The target is a DUF6894 domain-containing protein from Methylobacterium.

Target sequence: MPRYFFDIHDGEFLQDKDGLELANLSAARAEARRALTGLIGCCDEAKDAAHVRVDVRCEGGQRLLAATLLLVVEDIQAASLP

Starting antibody Fv: VH: QVQLVQSGAEVKKPGSSVKVSCKASGYGSSYYFINWVRQAPGQGLEWIGQINLLSGIPNYNAKFQGRVTITVDKSTTTAYMELSSLRSEDTAVYFCAGVPFGRRGFYLYYWGQGTTVTVSS VL: DIQMTQSPSSLSASVGDRVTITCKASQDIDDDLAWYQQKPGKAPKFLIYYASSRQWGVPDRFSGSGSGTDFTLTISSLQPEDFATYFCQQALELPLTFGQGTKLEIK

This is the structural model for those sequences.
């Protein structure tokens, strides 16, 4: 099975040195989506914004796809009454 | 490469407590979870619990609930497992095992060298 | 809790043999299964995840298969360094649970 590498950008760059052996690119795409949703679930609850990107590379080093997830929490204050 | 380095062997009396450390080291290392697993002499592997290194929230095996405390010092990237009210059957090698950031959370990718805890009178 | 049962408990084999170790889950765990190798006095080594994917650096002679409840680890041509104890582990839910181990010994 091919090996795919999942580099993470979440304010820091985390290079995947081992990779994952997966059946095909479709499996790698699904894994990137799963990684993003898992990472956003572990974000510090105090943060109102999170930006996480996963870059998928093949064994030859070529980037094949990128997946990005953005979380923004906004306060909406009630307008003052006259 | 990320390494998990554990504290040294401990000899303890029944009724006392032990606290084992597990330090993650290496460039670019980010662990998602640290798990604790023990192995009594000649026995299989037993999962004790884990801690989410980002949130600090632990999860324990019900068998150890009330006797185990797992904590993290985020500044040093060090996890701790404290087991209290020690009995002779707690004699085992205690391993920490790490789940890298971005991986599925229930696979034990990298293991510390183990810490032998001996409980004897 | 999900119970994991391995068979055989021990196995004697010669260098060059093909060996098969099985692992059975008490409920459907899809492909959420790991295999570990442990040599005496050492920590377990991660071998297989997702039932059939090899960890980096694991030789091609190791292969995993199965889904649902029945899983197999196969070593296609046994080498001297492969004599160890092997554990399966379900990776579906907490608490994480392991098979009791299979000790592979030199004949």
């Amino acid at each position: 099975m091919p090996r795919y590498f999942f580099d993470i950008h979440d304010g820091e760059f985390l290079q995947d040195k081992d990779g994952l052996e997966l059946a095909n690119l479709s499996a790698a795409r699904a894994e990137a989506r799963r990684a993003l949703t898992g990472l956003i679930g572990c974000c510090d609850e105090a943060k109102d914004a999170a930006h996480v990107r996963v870059d998928v590379r093949c064994e030859g080093g070529q980037r094949l796809l990128a997946a990005t997830l953005l979380l923004v929490v906004e306060d909406i204050q009630a307008a003052s009454l006259p | 490469q990320v390494q998990l380095v554990q504290s040294g062997a401990e000899v303890k009396k029944p009724g006392s407590s032990v606290k084992v450390s597990c330090k993650a080291s290496g460039y670019g290392s980010s662990y998602y979870f640290i798990n604790w697993v023990r192995q009594a002499p000649g026995q299989g592997l037993e999962w004790i619990g884990q801690i989410n290194l980002l949130s600090g929230i632990p999860n324990y095996n019900a068998k150890f609930q009330g006797r185990v405390t797992i904590t993290v010092d985020k500044s040093t990237t060090t996890a701790y497992m404290e087991l209290s009210s020690l009995r002779s059957e707690d004699t085992a090698v205690y391993f920490c095992a790490g789940v890298p950031f971005g991986r599925r959370g229930f696979y034990l990718y990298y293991w510390g060298q183990g810490t032998t805890v001996t409980v004897s009178s | 809790d999900i119970q994991m049962t391995q068979s055989p408990s021990s196995l004697s084999a010669s260098v060059g043999d093909r060996v098969t170790i099985t692992c059975k889950a008490s409920q459907d765990i899809d492909d959420d299964l790991a295999w570990y190798q442990q040599k005496p006095g050492k920590a377990p080594k991660f071998l297989i995840y997702y039932a059939s994917s090899r960890q980096w650096g694991v030789p091609d002679r190791f292969s995993g298969s199965g889904s649902g409840t029945d899983f197999t680890l196969t070593i296609s041509s046994l080498q001297p360094e492969d004599f160890a104890t092997y554990f399966c582990q379900q990776a579906l839910e907490l608490p994480l649970t392991f098979g009791q181990g299979t000790k592979l010994e030199i004949k």

The site spans a helical face from E31 to C42 and the neighboring strands and loops, where hydrophobic I8, L14, L20 and L39 lie among acidic D10, D16, D18 and E21. At the start, heavy CDR-H3 reaches across the middle, CDR-H1 and CDR-H2 meet the C42 end, and light CDR-L2 runs alongside L20, E21 and L22.

Numbering is sequential along each chain. Antibody residues are marked heavy or light, and unmarked residues belong to the target. All structures and binding effects here are computed, and none has been measured. Each candidate is built on, and compared with, the best design so far, called the working design.

## Candidate 1

The predicted outcome of light Y50V/S53H is a large loss of binding. In the starting design, light Y50 rests against L22 and hydrogen bonds to E31, while light S53 hydrogen bonds to the backbone of E21. Valine has neither tyrosine's reach nor its hydroxyl, and histidine may crowd the backbone that serine approaches closely. The candidate has no reliable pose, so both explanations are inferences.

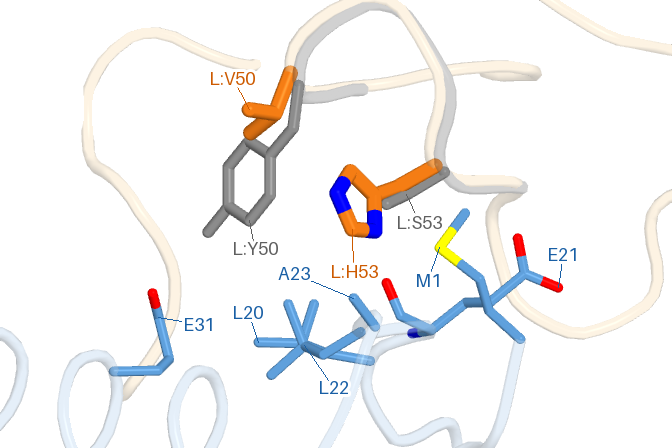
Light Y50V/S53H overlaid on the earlier pose near E21, L22 and E31, with old side chains gray, new ones orange and target residues blue. Only one of the repeated predictions is pictured each time, with dashes for its possible hydrogen bonds; the text counts only contacts that most of the models share.

## Candidate 2

Modeled here is heavy Y32F/F101M, and it appears to impair binding severely. Heavy Y32 lies against C42 and hydrogen bonds to the backbone of G38, a bond phenylalanine's side chain cannot make. Heavy F101 covers I8, D10, L14 and L39, and flexible methionine may fill that surface less well than a flat ring. No dependable complex emerges to separate the effects.

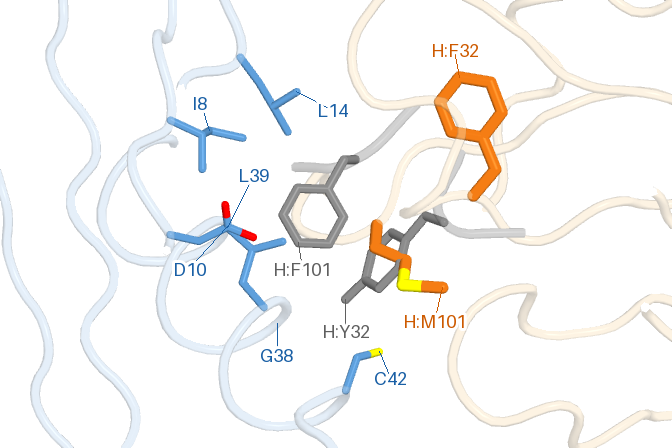
Heavy Y32F/F101M overlaid on the earlier pose near I8, L14, G38, L39 and C42.

## Candidate 3

I'd call heavy F101W with light S52Y a big loser for predicted binding. Both edits add bulk, one where heavy F101 already fits against I8, L14 and L39, the other where light S52 only grazes M1 and E21. Crowding is plausible at either spot, but the placement is too uncertain to tell.

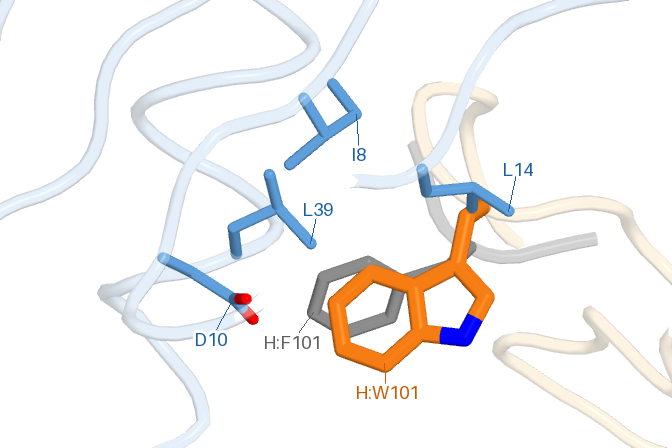
Heavy F101W beside I8, D10, L14 and L39.

## Candidate 4

The computed outcome of heavy Y32L with light R54H is a steep drop in binding. Leucine gives up the hydroxyl that heavy Y32 offers to G38. Light R54 forms a salt bridge with E21, which shorter, mostly neutral histidine is unlikely to keep. Its hydrogen bonds to R3 and E21 use its backbone and need not depend on arginine. With no trustworthy pose, the cause stays open.

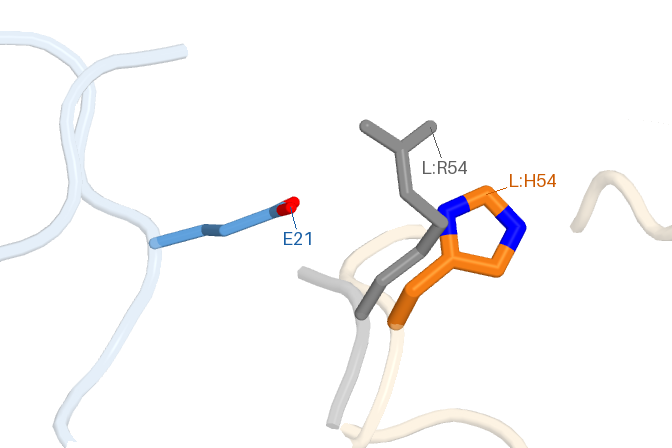
Light R54H beside E21.

## Candidate 5

Heavy G102Y/G105L is modeled next, and it appears to enhance binding. Heavy G102 offers only a backbone hydrogen bond to R34, whereas tyrosine lays a ring against I8, A35 and L39. Heavy position 105 has no stable contact before or after. Covering the hydrophobic patch is the likelier source of the gain, although the edits are not separated.

The neighbors rearrange too. Heavy F101 leaves I8 and L14 to lie by L39, C42 and C43, and heavy Y32 loses its bond to G38. Heavy Y31 now hydrogen bonds to D10, heavy F33 meets C42, and heavy N52 bonds to the C42 backbone. This becomes the working design.

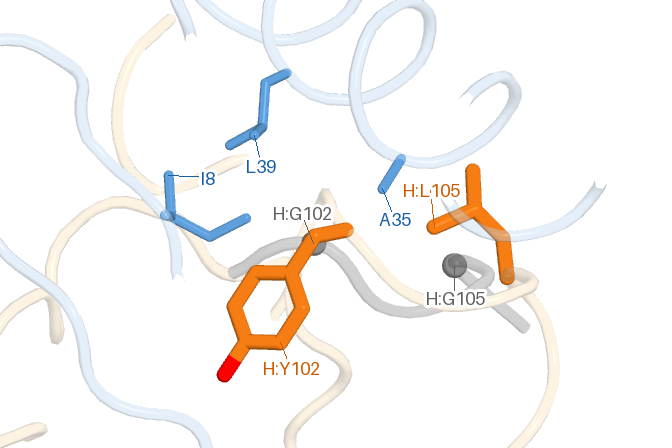
Heavy G102Y/G105L with I8, A35 and L39.

## Candidate 6

I'd rate heavy F101W with light R54L a major loser for predicted binding. Tryptophan now has to fit where heavy F101 meets L39, C42 and C43, and leucine removes the charge that light R54 pairs with E21. Again the antibody finds no convincing placement. Both candidates containing heavy F101W fare badly, but each carries another edit.

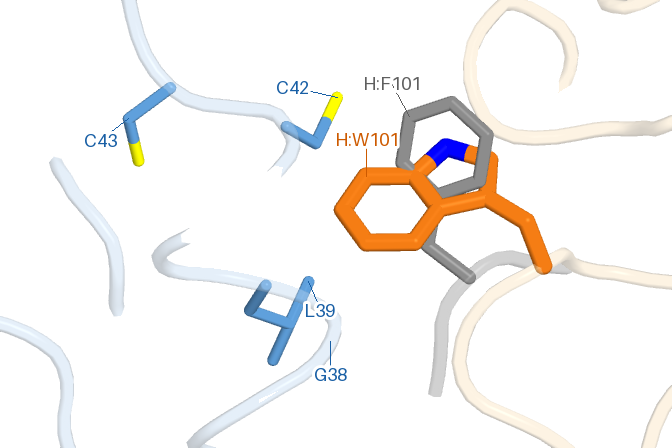
Heavy F101W beside G38, L39, C42 and C43.

## Candidate 7

The predicted outcome of heavy G28L/F101L is a loss of binding. Heavy L28 reaches I8 and L14, where glycine only brushes L14, and heavy Y27 gains a hydrogen bond to the E12 backbone. However, heavy L101 merely skims G38 and L39, giving up the ring's contact with C42 and C43. Heavy F33 and N52 also release C42. Loosening that end of the helix seems to outweigh the new packing.

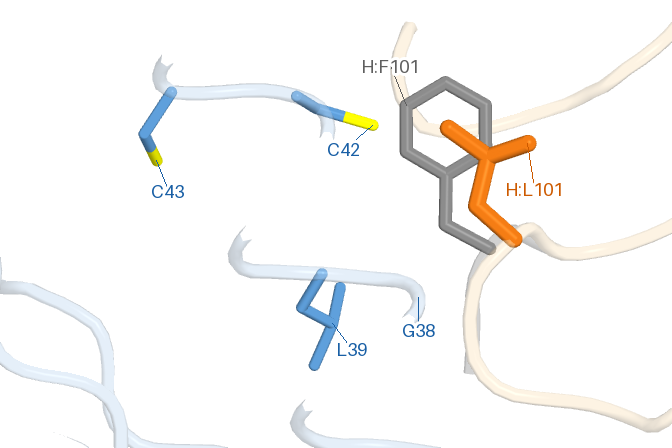
Heavy F101L beside G38, L39, C42 and C43.

## Candidate 8

In the model, heavy L54H/R103N appears to weaken binding drastically. Heavy R103 forms a salt bridge with D16, lies along L20 and hydrogen bonds to R34 through its backbone. Asparagine lacks both the charge and the long aliphatic stem. Histidine also puts a polar ring where heavy L54 touches C43. The lost arginine is my main suspect, though there is no reliable structure to check.

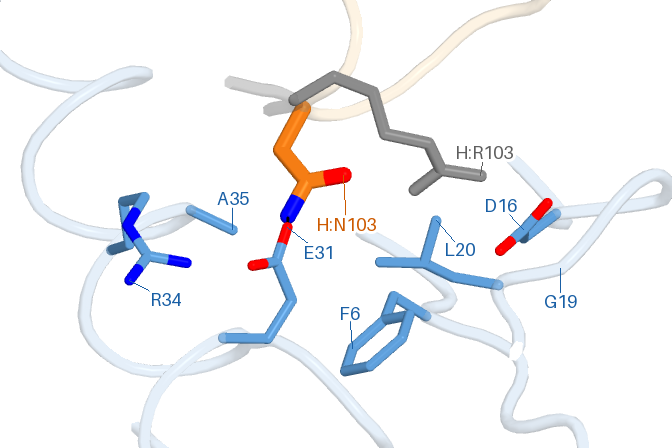
Heavy R103N among D16, G19, L20 and R34.

## Candidate 9

I'd call heavy Y102L/Y110W a loser for expected binding, by a wide margin. Leucine stays hydrophobic, but its branched shape may not reproduce the fit of heavy Y102 against I8, A35 and L39. Tryptophan replaces the hydroxyl that heavy Y110 presents to D18 with a larger ring system. The complex is too poorly defined to apportion the loss.

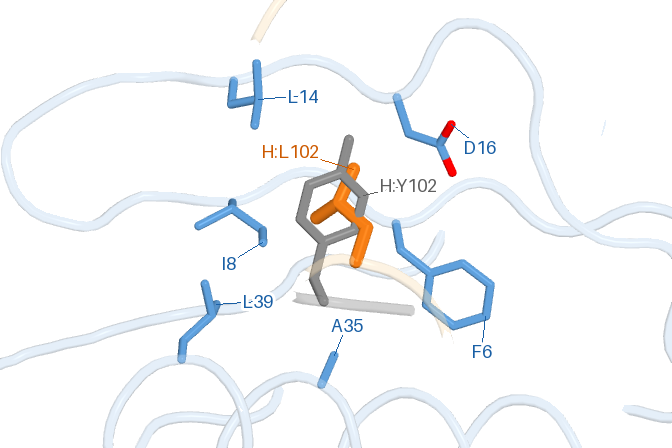
Heavy Y102L among I8, L14, A35 and L39.

## Candidate 10

The computed result of heavy Y110H with light S53W is a large loss of binding. Histidine can hydrogen bond, but may not reach D18 as heavy Y110 does. Tryptophan puts great bulk where light S53 sits against the E21 backbone. No credible pose results. Both enlargements of light S53 accompany severe losses, which suggests limited room without proving it.

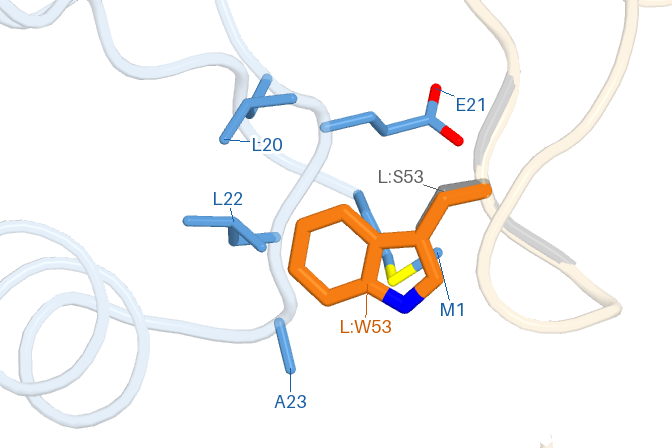
Light S53W overlaid on the earlier pose near L20, E21 and L22.

## Candidate 11

Modeled in this case is heavy V99T/R104P, and it appears to improve binding. Heavy R104 starts out with a salt bridge to E31, but in the working design it only lies against R34, positive charge beside positive charge. Proline removes that repulsion, nestles against L20, E31 and R34, and may stiffen the loop. Heavy position 99 has no persistent contact as valine or threonine, so proline is the more plausible contributor. Both edits enter the working design.

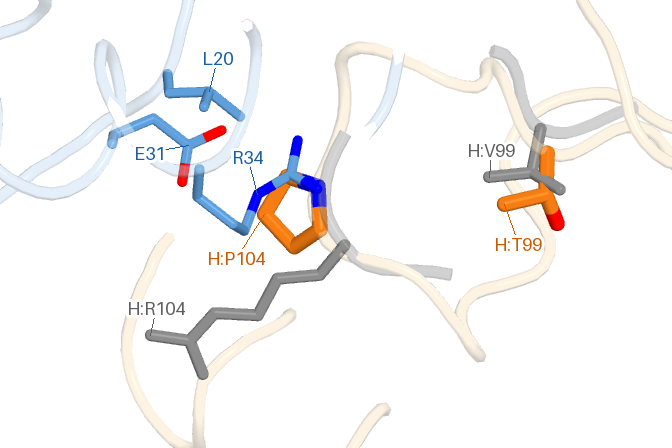
Heavy V99T/R104P with L20, E31 and R34.

## Candidate 12

I'd judge heavy Y102P/L105G a serious loser for predicted binding. Heavy Y102 covers I8 and L39 and makes a backbone hydrogen bond to R34, while proline there touches only F6. Restoring glycine at heavy 105 gives up just a glancing contact with R34.

Heavy F101 returns to I8 and heavy L54 and S55 meet C42, but heavy F33 and N52 lose C42 and heavy Y27 loses its bond to the F13 backbone. The pattern suggests that the loops reseat less favorably without the tyrosine.

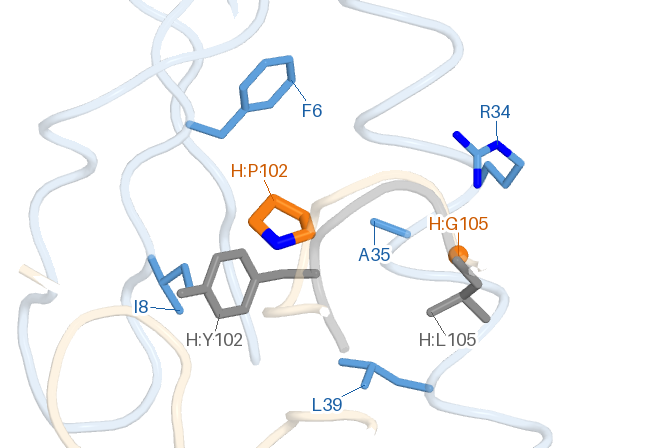
Heavy Y102P/L105G with F6, I8, R34 and L39.

## Candidate 13

The expected outcome of heavy S55D with light Y49S is weaker binding. Heavy S55 touches D44, whereas aspartate only brushes C42, perhaps because the acids repel. Light Y49, a framework residue, leans on L20 and hydrogen bonds to the E21 backbone, and serine is too short to keep either contact. Heavy P104 also loses L20, hinting that the tyrosine supports the packing around it.

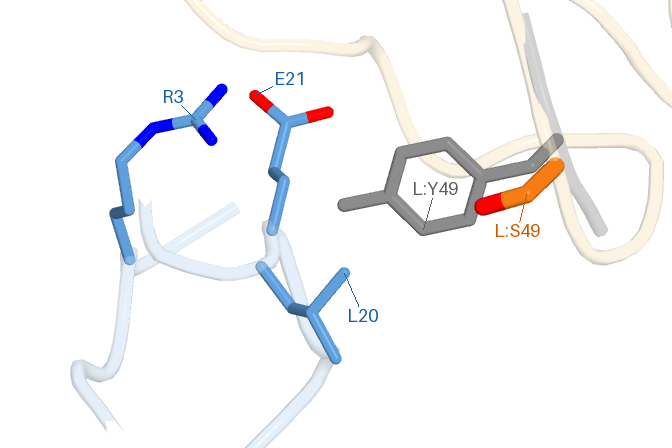
Light Y49S beside R3, L20 and E21.

## Candidate 14

As modeled, heavy Y102P/P104R appears to impair binding sharply. Heavy P102 touches F6 and I8 but misses L39 and the backbone bond to R34. Heavy R104 regains its salt bridge with E31, at the price of sitting beside R34 and abandoning L20. Heavy L54 loses C43, heavy F101 loses C42, and heavy R103 loses its backbone bond to R34. Proline at heavy 102 has now accompanied large losses with different partner edits, so it probably suits this part of the loop poorly.

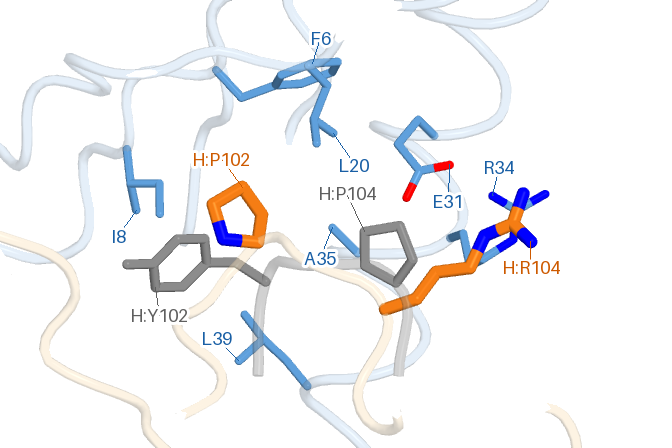
Heavy Y102P/P104R with F6, I8, E31, R34 and L39.

## Candidate 15

I'd call heavy Y31W/F101Y neutral for predicted binding. Heavy Y31 hydrogen bonds to D10 and touches L14, and tryptophan trades that bond for broader packing across I8, D10, L14 and L39. Heavy Y101 keeps phenylalanine's contact with C42, so an added hydroxyl seems tolerable. Heavy L54 loses C43 and heavy Y110 loses its bond to D18. Gains and losses may simply cancel, and the working design stays as it is.

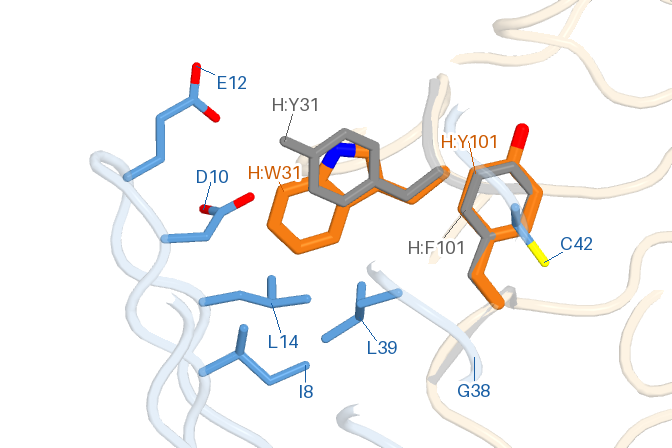
Heavy Y31W/F101Y with I8, D10, L14, L39 and C42.

## Candidate 16

The predicted outcome of heavy S29F/Y31K is a gain in binding. Lysine turns the hydrogen bond from heavy Y31 to D10 into a salt bridge, and it touches C43 instead of L14. Heavy position 29 makes no lasting contact as serine or phenylalanine. Charge pairing is the natural explanation, though the phenylalanine could help indirectly by shaping CDR-H1. The working design takes both edits.

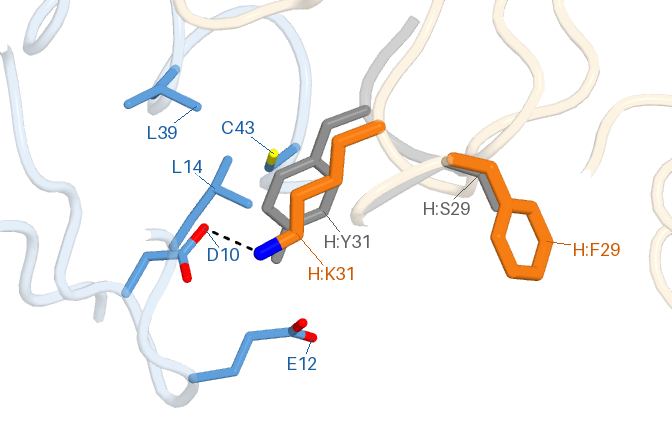
Heavy S29F/Y31K with D10, L14 and C43.

## Candidate 17

Modeled here is heavy Y102S with light R54M, which appears to reduce binding. Heavy Y102 spans I8, L14 and L39. Serine retains L39 and makes a backbone hydrogen bond to R34, but leaves I8 and L14. Light M54 keeps the backbone bonds to R3 and E21 and the packing against E21, losing only the salt bridge. Either loss could matter. The drop is milder than in the candidate with leucine at heavy 102, so size alone does not explain these results.

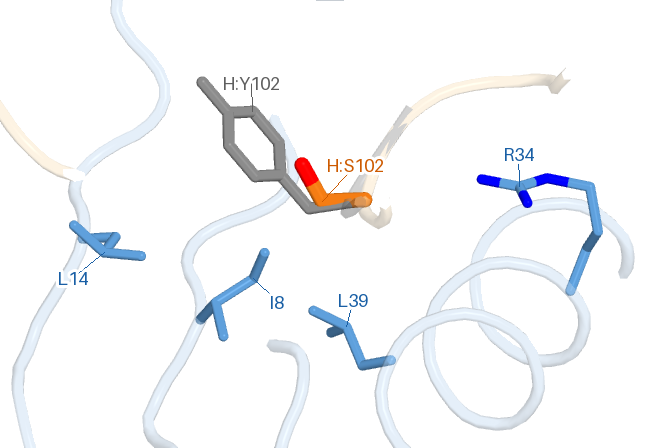
Heavy Y102S beside I8, L14, R34 and L39.

## The resulting design

The best design overall is candidate 16, carrying heavy S29F/Y31K/V99T/G102Y/R104P/G105L and the original light chain. Its modeled interface is confident, and its predicted binding is far better than the starting design's.

Final sequence: VH: QVQLVQSGAEVKKPGSSVKVSCKASGYGFSKYFINWVRQAPGQGLEWIGQINLLSGIPNYNAKFQGRVTITVDKSTTTAYMELSSLRSEDTAVYFCAGTPFYRPLFYLYYWGQGTTVTVSS VL: DIQMTQSPSSLSASVGDRVTITCKASQDIDDDLAWYQQKPGKAPKFLIYYASSRQWGVPDRFSGSGSGTDFTLTISSLQPEDFATYFCQQALELPLTFGQGTKLEIK

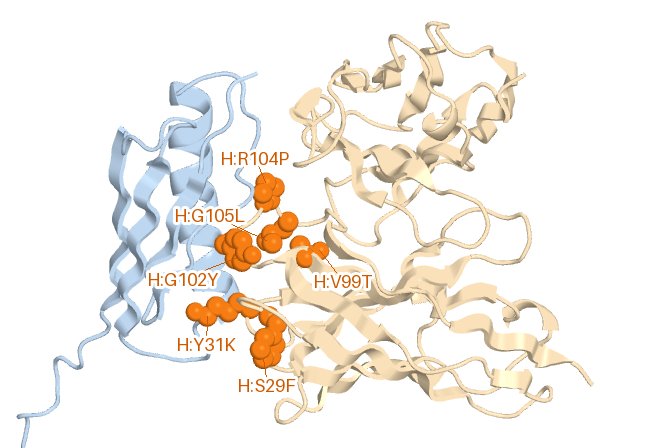
The final complex, with the target pale blue, the antibody pale orange and the side chains that differ from the start as orange spheres.

## What the target asks for

The predictions favor a hydrophobic center flanked by positive charges placed against acids, although paired edits leave each residue's share uncertain. At the center, they prefer tyrosine at heavy 102 over I8, L14 and L39, and compact, uncharged proline at heavy 104 against L20 and E31. Around it, heavy K31 pairs with D10, heavy R103 with D16, and light R54 with E21.

At the C42 and C43 end, the favored arrangement has phenylalanine at heavy 101, with tyrosine apparently tolerated, supported by heavy F33, N52 and L54. Along L20 to L22, it keeps light Y49 and Y50 for their rings and hydroxyls, a small light S53 against the E21 backbone, and light W56 against R3 and D18. Heavy Y27 adds hydrogen bonds to the backbone of F13 and Q15.

The predictions argue against proline, leucine or serine at heavy 102, tryptophan or nonaromatic residues at heavy 101, bulk at light 53, and removing the arginine at heavy 103 or light 54. Like charges also look best avoided, whether an arginine beside R34 or an acid near D44.